# Designing a nanobody against an HMA domain-containing protein

The target is an HMA domain-containing protein from Candidatus Collierbacteria.

Target sequence: MKINNLSFLINDMHCKSCIKIIEATLSEIPGVKITDSDFKKKTVSITYNIDTTTPEILINTIKEIGYKAEIV

Starting nanobody, numbered sequentially along the chain: QVQLQESGGGLVQPGGSLRLSCAASGSIGPLLLMGWYRQDPGKGRELVALIHSDGGARYAGSVKGRFTISRDNAKNTVYLEMSSLKPEDTAVYYCNAFEDRGDLLAERFWGQGTQVTVSS

This is the structural model for those sequences.
Amino acid sequence: MKINNLSFLINDMHCKSCIKIIEATLSEIPGVKITDSDFKKKTVSITYNIDTTTPEILINTIKEIGYKAEIV
Amino acid sequence: QVQLQESGGGLVQPGGSLRLSCAASGSIGPLLLMGWYRQDPGKGRELVALIHSDGGARYAGSVKGRFTISRDNAKNTVYLEMSSLKPEDTAVYYCNAFEDRGDLLAERFWGQGTQVTVSS
């Protein structure tokens, strides 16, 4: 099983509750674990299982709840 | 447990208008993000519009300028005013909401859907 780290910059989150929504949505994906989030920096960091998901799927999932994510 | 009840769907001619409503009941915490998604048969569910509790709204590009989302926080109700409807807007429309759970992850809920059909 191979685990990678990934950090997202999500500049269009405008409130602290945005982080809760993004974390909840990402946590629904098998093999994804939230490791850190920072509203001031507009970042959310995760680990993911490369056998169950990809960075593209993760970006699209965030897009489907109305946010733009960039990998940093 | 949050339950979402959609209403206002139906059959309308191209260029027509509809107003969808979705009332939430059973919430313990505040509702954060509320919104509308739609789904064609055989396709995935796509975002239509979202509105935050502070009134910040976002729209899919395909509906921008034609649809307006609004919410009444006192009634836990979200609305979608649809105008200039096109056959491409035909879909089942689903209400979606996130309940704030304090220190826990927010929880997502879905309605059962309401059919919108745009046809002459």

All structures and effects of changes described here are computed, not measured.

## H52Y

The binder's H52, in CDR2, rests against the target's H14, C15 and C18. What happens if it becomes tyrosine?

Predicted affinity is higher, and this design becomes the reference. Y52 keeps the contact with H14, trades the cysteines for the target's I21 and Y67, and hydrogen-bonds to the backbone of I65. The larger ring probably spans this surface better, while its hydroxyl reaches a backbone partner.

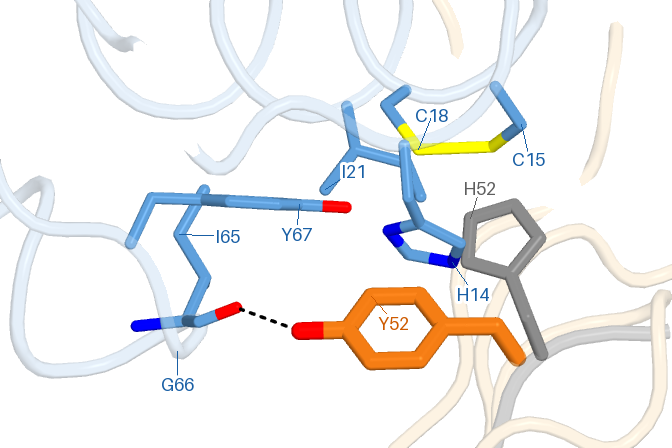
H52Y beside target H14, I21, I65 and Y67, with the old side chain gray, the new one orange and target residues blue. Dashes in these pictures mark polar contacts in a single prediction; some don't hold up in repeat predictions, and the text doesn't count them.

## Y52S

Can serine, which also carries a hydroxyl, stand in for Y52 against the target's H14, I21, I65 and Y67?

The predicted effect is strongly negative, and the binder can no longer be placed reliably. Serine presumably lacks both the ring's packing surface and the length to reach the I65 backbone.

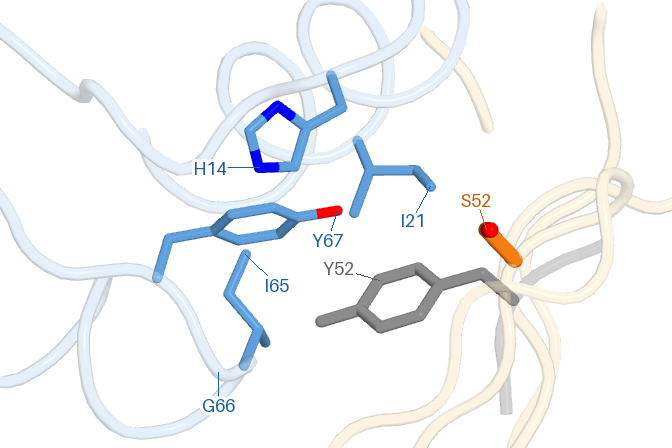
Y52S with target H14, I21, I65 and Y67.

## L105E

In CDR3, L105 lies against the target's E23. How does glutamate fare there?

It comes out behind in the prediction. E105 leaves E23 and only grazes the target's K20. Leucine can lean on the nonpolar stem of E23, whereas another acid is probably repelled by its charge.

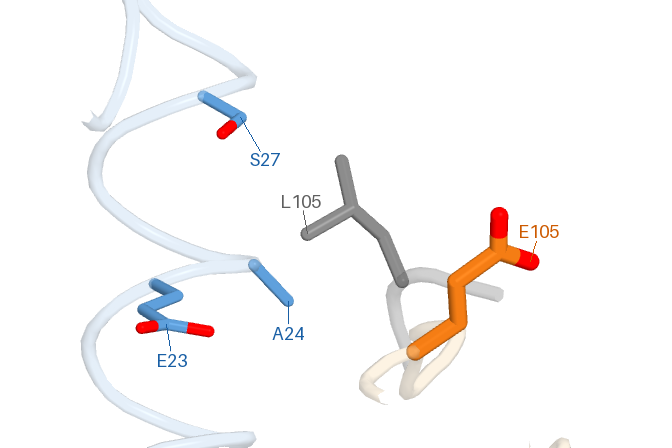
L105E with target E23, A24 and S27.

## P30T

P30, in CDR1, makes no lasting contact with the target. Does a change to threonine matter?

It is predicted to be deleterious. T30 also stays off the target, and the binder's Y52 gains a hydrogen bond to the target's Y67, so the contacts do not explain the result. Proline may help hold the loop's shape.

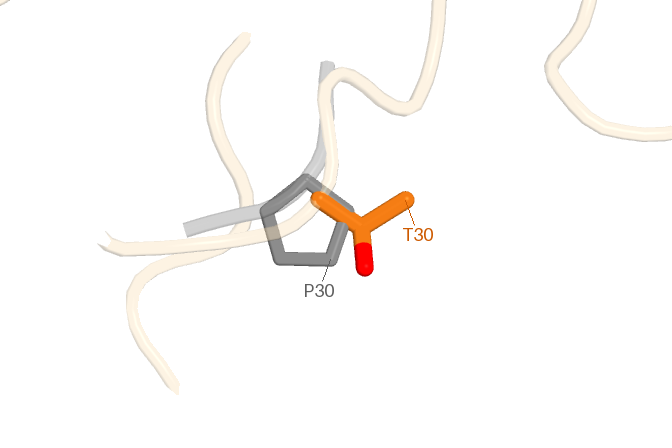
P30T, with no target residue close enough to draw.

## A106R

A106, in CDR3, just brushes the target's K20 and A24. What does arginine do here?

Predicted affinity is much lower, and no trustworthy model of the complex emerges. A long, positive side chain may crowd the target's helix and repel K20.

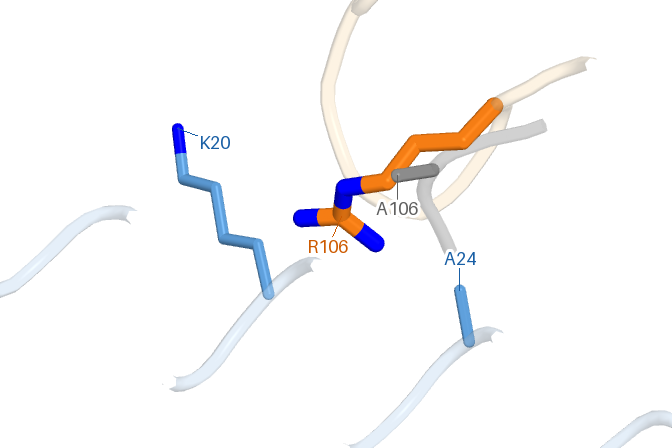
A106R with target K20 and A24.

## Y52A/F98G/L105S

Y52 meets the target's H14, I21, I65 and Y67, while in CDR3 F98 covers I21 and A24, and L105 touches E23. What if all three shrink?

The design falls far behind in the prediction, with its placement on the target uncertain. Losing so much nonpolar surface is the likely cause, though each change's share is unknown.

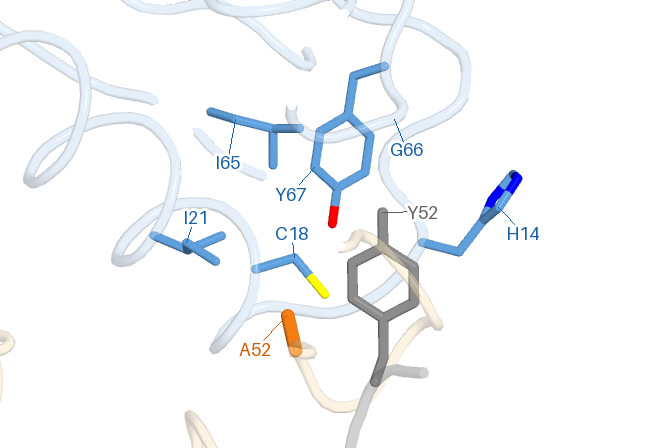
Y52A with target H14, I21, I65 and Y67.

## Y52R

Arginine is long and has a flat tip. Can it take over Y52's contacts with the target's H14, I21, I65 and Y67?

The predicted effect is negative. R52 only skims the target's C15, C18 and Y67, and the bond to I65 is gone. A flexible, charged chain seems to fill this site less well than a ring.

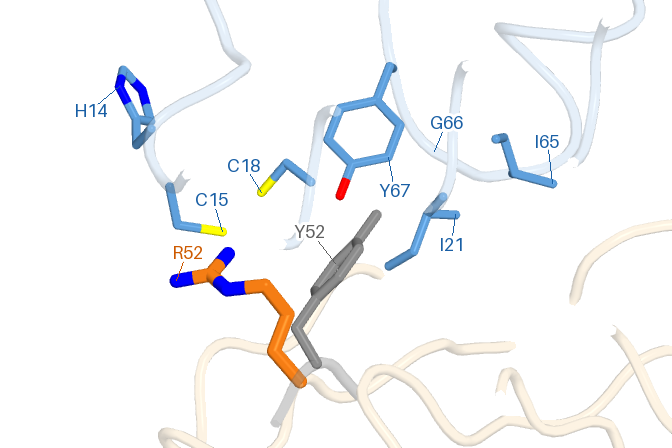
Y52R with target H14, C15, C18 and Y67.

## G56V

G56, in CDR2, has no steady contact with the target. What follows from giving it a valine side chain?

The change is predicted to be beneficial and joins H52Y in the reference. V56 settles against the target's H14, already flanked by the binder's Y52 and D54. The gain probably comes from covering more of that histidine.

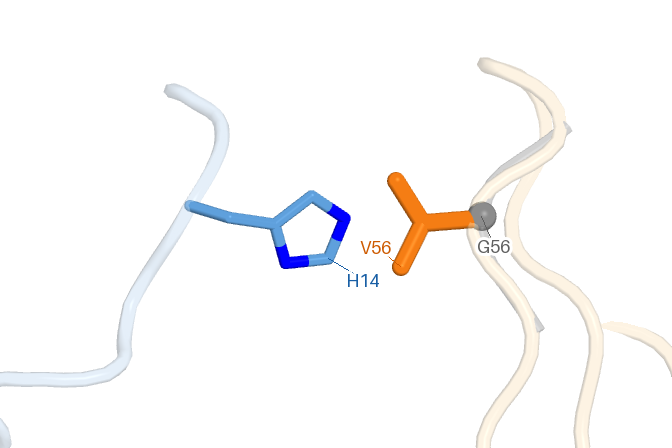
G56V with target H14.

## S53L/A57I/R58K

In CDR2, S53 grazes the target's S17 and A57 has no regular partner. R58 forms a salt bridge with the target's D12, hydrogen-bonds to the D12 and G66 backbones, and lies against G66 and Y67. How does changing all three turn out?

The combination comes out ahead in the prediction and becomes the reference. K58 keeps the salt bridge and the G66 contacts, while neither L53 nor I57 steadily touches the target. The binder's F98 now also reaches the target's I65. The binder may sit a little differently, but no single change can be credited.

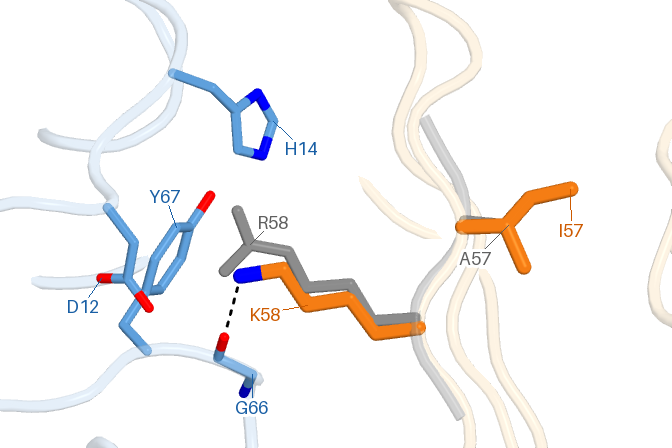
R58K and A57I with target D12, H14, G66 and Y67.

## Y52H

With CDR2 altered around it, Y52 still contacts the target's H14, I21, I65 and Y67. What does returning to histidine do?

Predicted affinity is lower. H52 touches H14 and hydrogen-bonds to Y67 but misses I21 and I65, and the binder's K58 loses its salt bridge with the target's D12. The smaller ring apparently cannot span the site.

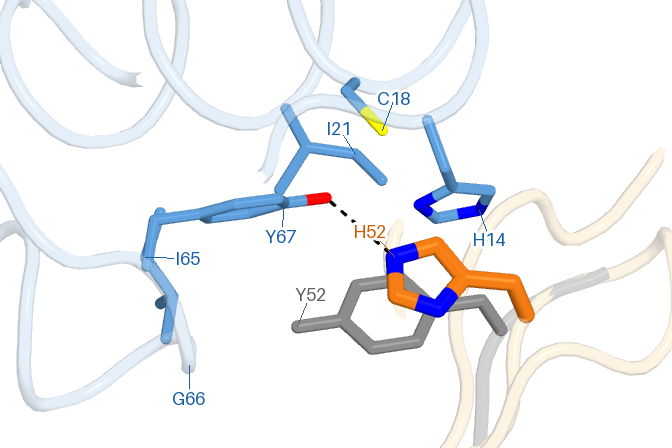
Y52H with target H14, I21, I65 and Y67.

## D100W

D100, in CDR3, sits against the target's K20 and forms a salt bridge with it. How does tryptophan compare?

The change is predicted to be highly deleterious. W100 still touches K20 but cannot pair with its charge. Other contacts rearrange, and the bridge from binder K58 to target D12 is among those lost. The bulky ring probably disturbs the fit as well as removing the acid.

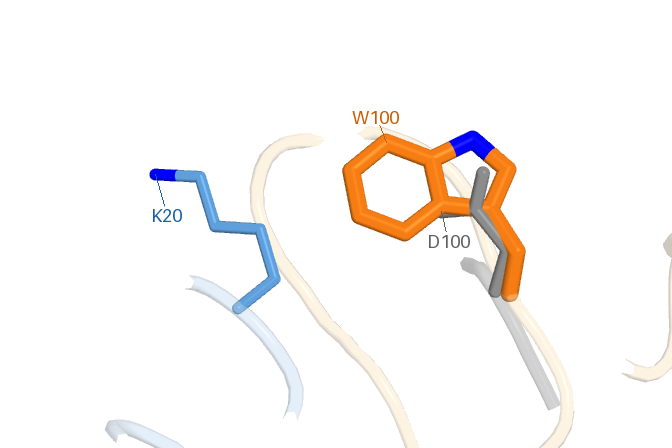
D100W with target K20.

## L31F

L31, in CDR1, has no persistent target contact. Does phenylalanine make a difference?

The predicted effect is about neutral, so the reference keeps leucine. F31 does not engage the target either, and only contacts elsewhere shift. This position appears to tolerate either nonpolar residue.

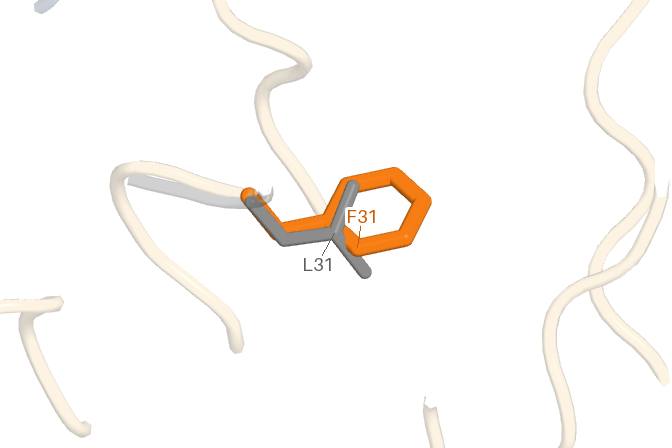
L31F, with no target residue near enough to show.

## K58E

K58 pairs with the target's D12 and both touches G66 and hydrogen-bonds to its backbone. What happens when its charge is reversed?

Predicted affinity is far lower. E58 has only a glancing contact with G66. Glutamate likely repels D12, and it cannot donate a hydrogen bond to a backbone carbonyl as lysine can.

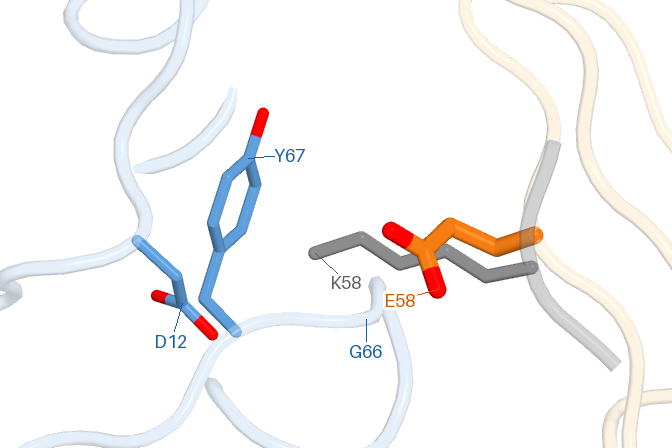
K58E with target D12, G66 and Y67.

## Y52W

How does a larger aromatic residue do in place of Y52, against the target's H14, I21, I65 and Y67?

It finishes roughly level in the prediction, and tyrosine stays. W52 lies against the target's H14, G66 and Y67 and hydrogen-bonds to Y67, giving up I21 and I65. This suggests that a large ring with a hydrogen-bonding group matters more than the exact partners.

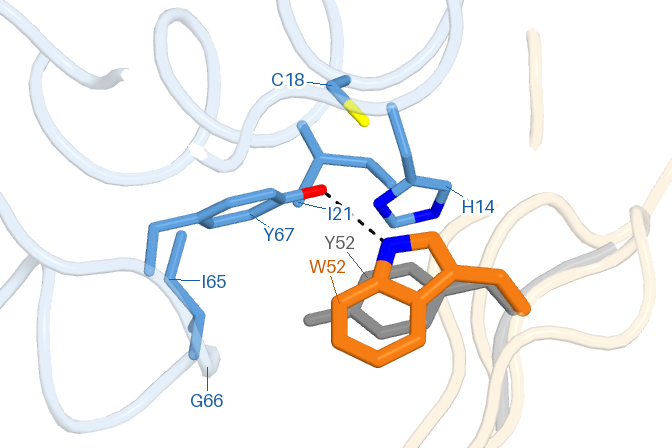
Y52W with target H14, G66 and Y67.

## Y52H/I57A/F98Y

Y52 contacts the target's H14, I21, I65 and Y67, I57 has no steady partner, and F98 covers the target's I21, A24 and I65. What comes of changing them together?

The predicted effect is negative. H52 again reaches only H14 and Y67, and A57 stays off the target. Y98 keeps I21 and A24, loses I65 and hydrogen-bonds to the target's T25. Y52H alone is also unfavorable and may account for the result, leaving the other changes hard to judge.

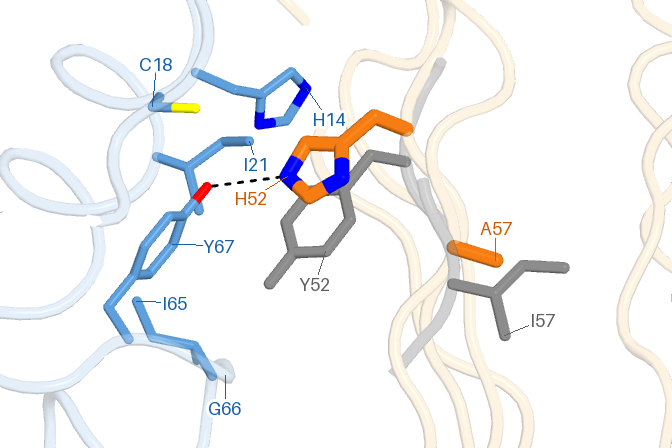
Y52H and I57A with target H14, I21, I65 and Y67.

## L33G/D100Q/R108S

L33 in CDR1 touches the target's I21, while D100 and R108 in CDR3 form salt bridges with the target's K20 and E28. What if they become glycine, glutamine and serine?

Predicted affinity drops sharply, and the model offers no dependable binding arrangement. Removing nonpolar packing and charge pairing at once is probably too much, but the trial cannot separate their effects.

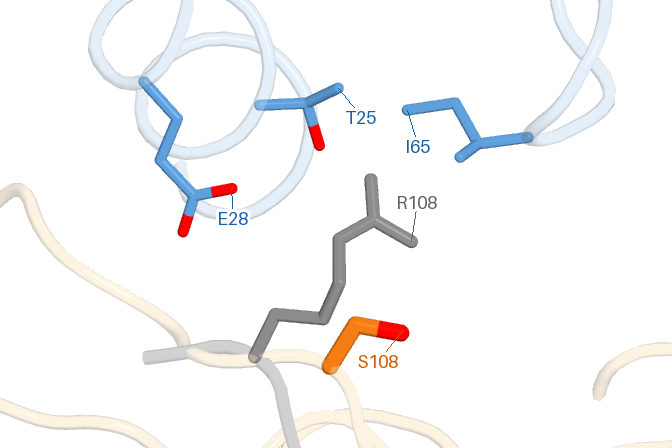
R108S with target T25, E28 and I65.

## Y52H/K58R/L105P

Y52 meets the target's H14, I21, I65 and Y67, K58 holds D12 and G66, and L105 leans on E23. How do histidine, arginine and proline fare in their places?

They come out far behind in the prediction. H52 keeps only H14. R58 bonds to the D12 and G66 backbones without a salt bridge, and P105 loses steady contact with the target. The drop exceeds that of Y52H alone, so the other changes probably contribute, perhaps through proline bending CDR3.

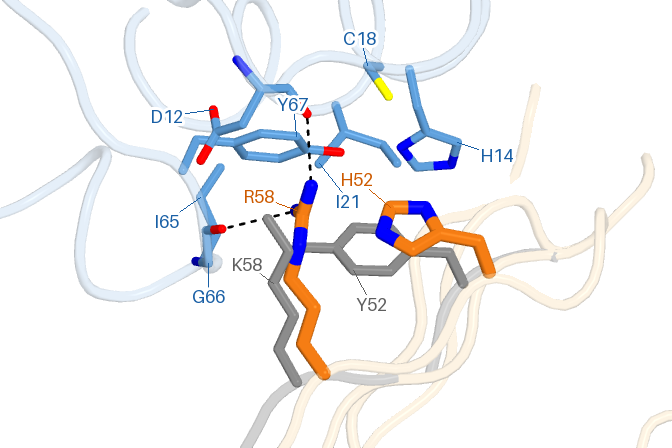
Y52H and K58R with target D12, H14, G66 and Y67.

## Y52E

Y52 combines packing on the target's H14, I21 and Y67 with a hydrogen bond to the I65 backbone. What does glutamate offer instead?

Its predicted effect is strongly negative. E52 hydrogen-bonds to H14 and Y67, but the ring's packing disappears. Polar bonds seem insufficient here, and a charge may be costly to bury.

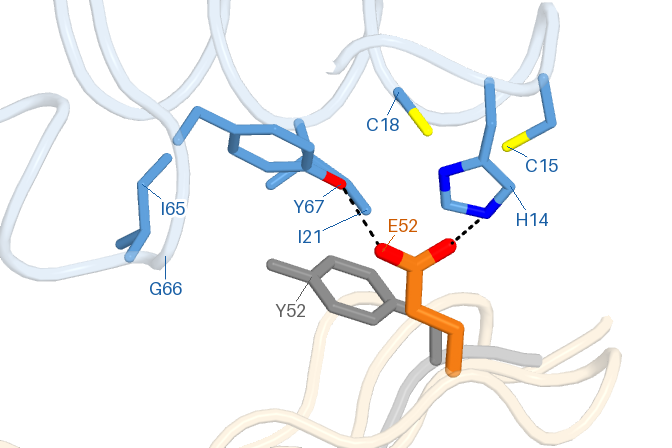
Y52E with target H14, I21, I65 and Y67.

## D100G

What happens if D100, the salt-bridge partner of the target's K20, loses its side chain altogether?

The change is predicted to be deleterious, though less so than tryptophan. G100 makes no lasting target contact and the rest of the interface holds, which suggests that the aspartate's pairing with K20 is itself valuable.

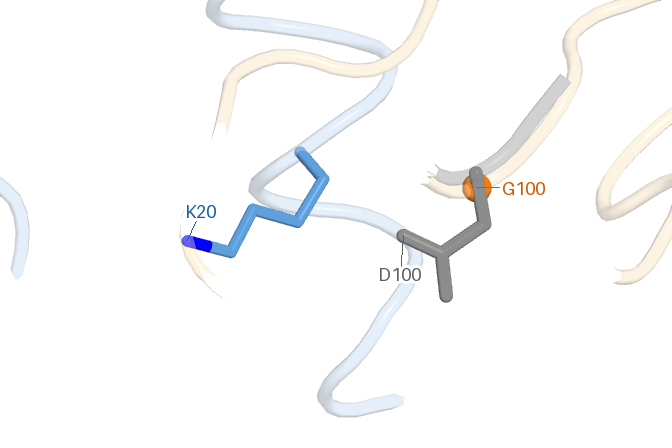
D100G with target K20.

## What does this target want from a binder?

The best design carries H52Y/S53L/G56V/A57I/R58K, all in CDR2. It comes out far ahead of the start in the prediction, with a confidently modelled interface.

Final sequence: QVQLQESGGGLVQPGGSLRLSCAASGSIGPLLLMGWYRQDPGKGRELVALIYLDGVIKYAGSVKGRFTISRDNAKNTVYLEMSSLKPEDTAVYYCNAFEDRGDLLAERFWGQGTQVTVSS

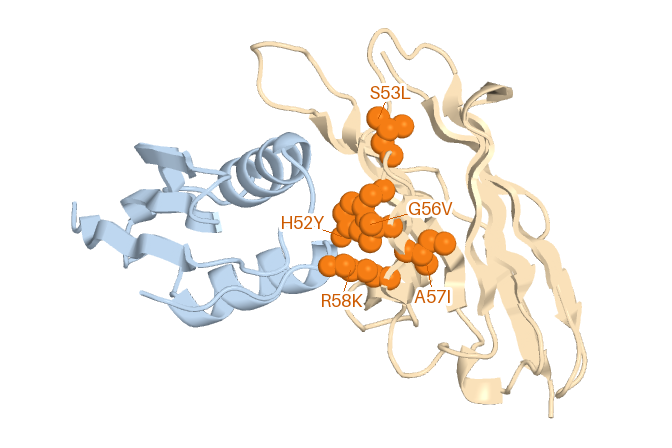
The final complex, with the target pale blue, the binder pale orange and side chains that differ from the start as orange spheres.

The predictions favor a large aromatic residue at binder position 52, tyrosine or tryptophan, beside the target's H14 and Y67. Valine at 56 adds nonpolar cover on H14. The binder's L32, L33, L50 and F98 cover the target's I21, A24 and I65 between them, and framework Y37 hydrogen-bonds to the backbone of the target's E64, although none of these is tested alone.

Around this packing, the predictions favor complementary charges: a basic residue at 58 for the target's D12 and aspartate at 100 for its K20. The binder's R108 likewise pairs with E28, but it is changed only in combination. Leucine at 105, alanine at 106 and proline at 30 each do better than the alternative tried alone.

The predictions argue against small or charged residues or histidine at 52, glutamate at 58 or 105, arginine at 106, and giving up the acid at 100, especially for a bulky ring.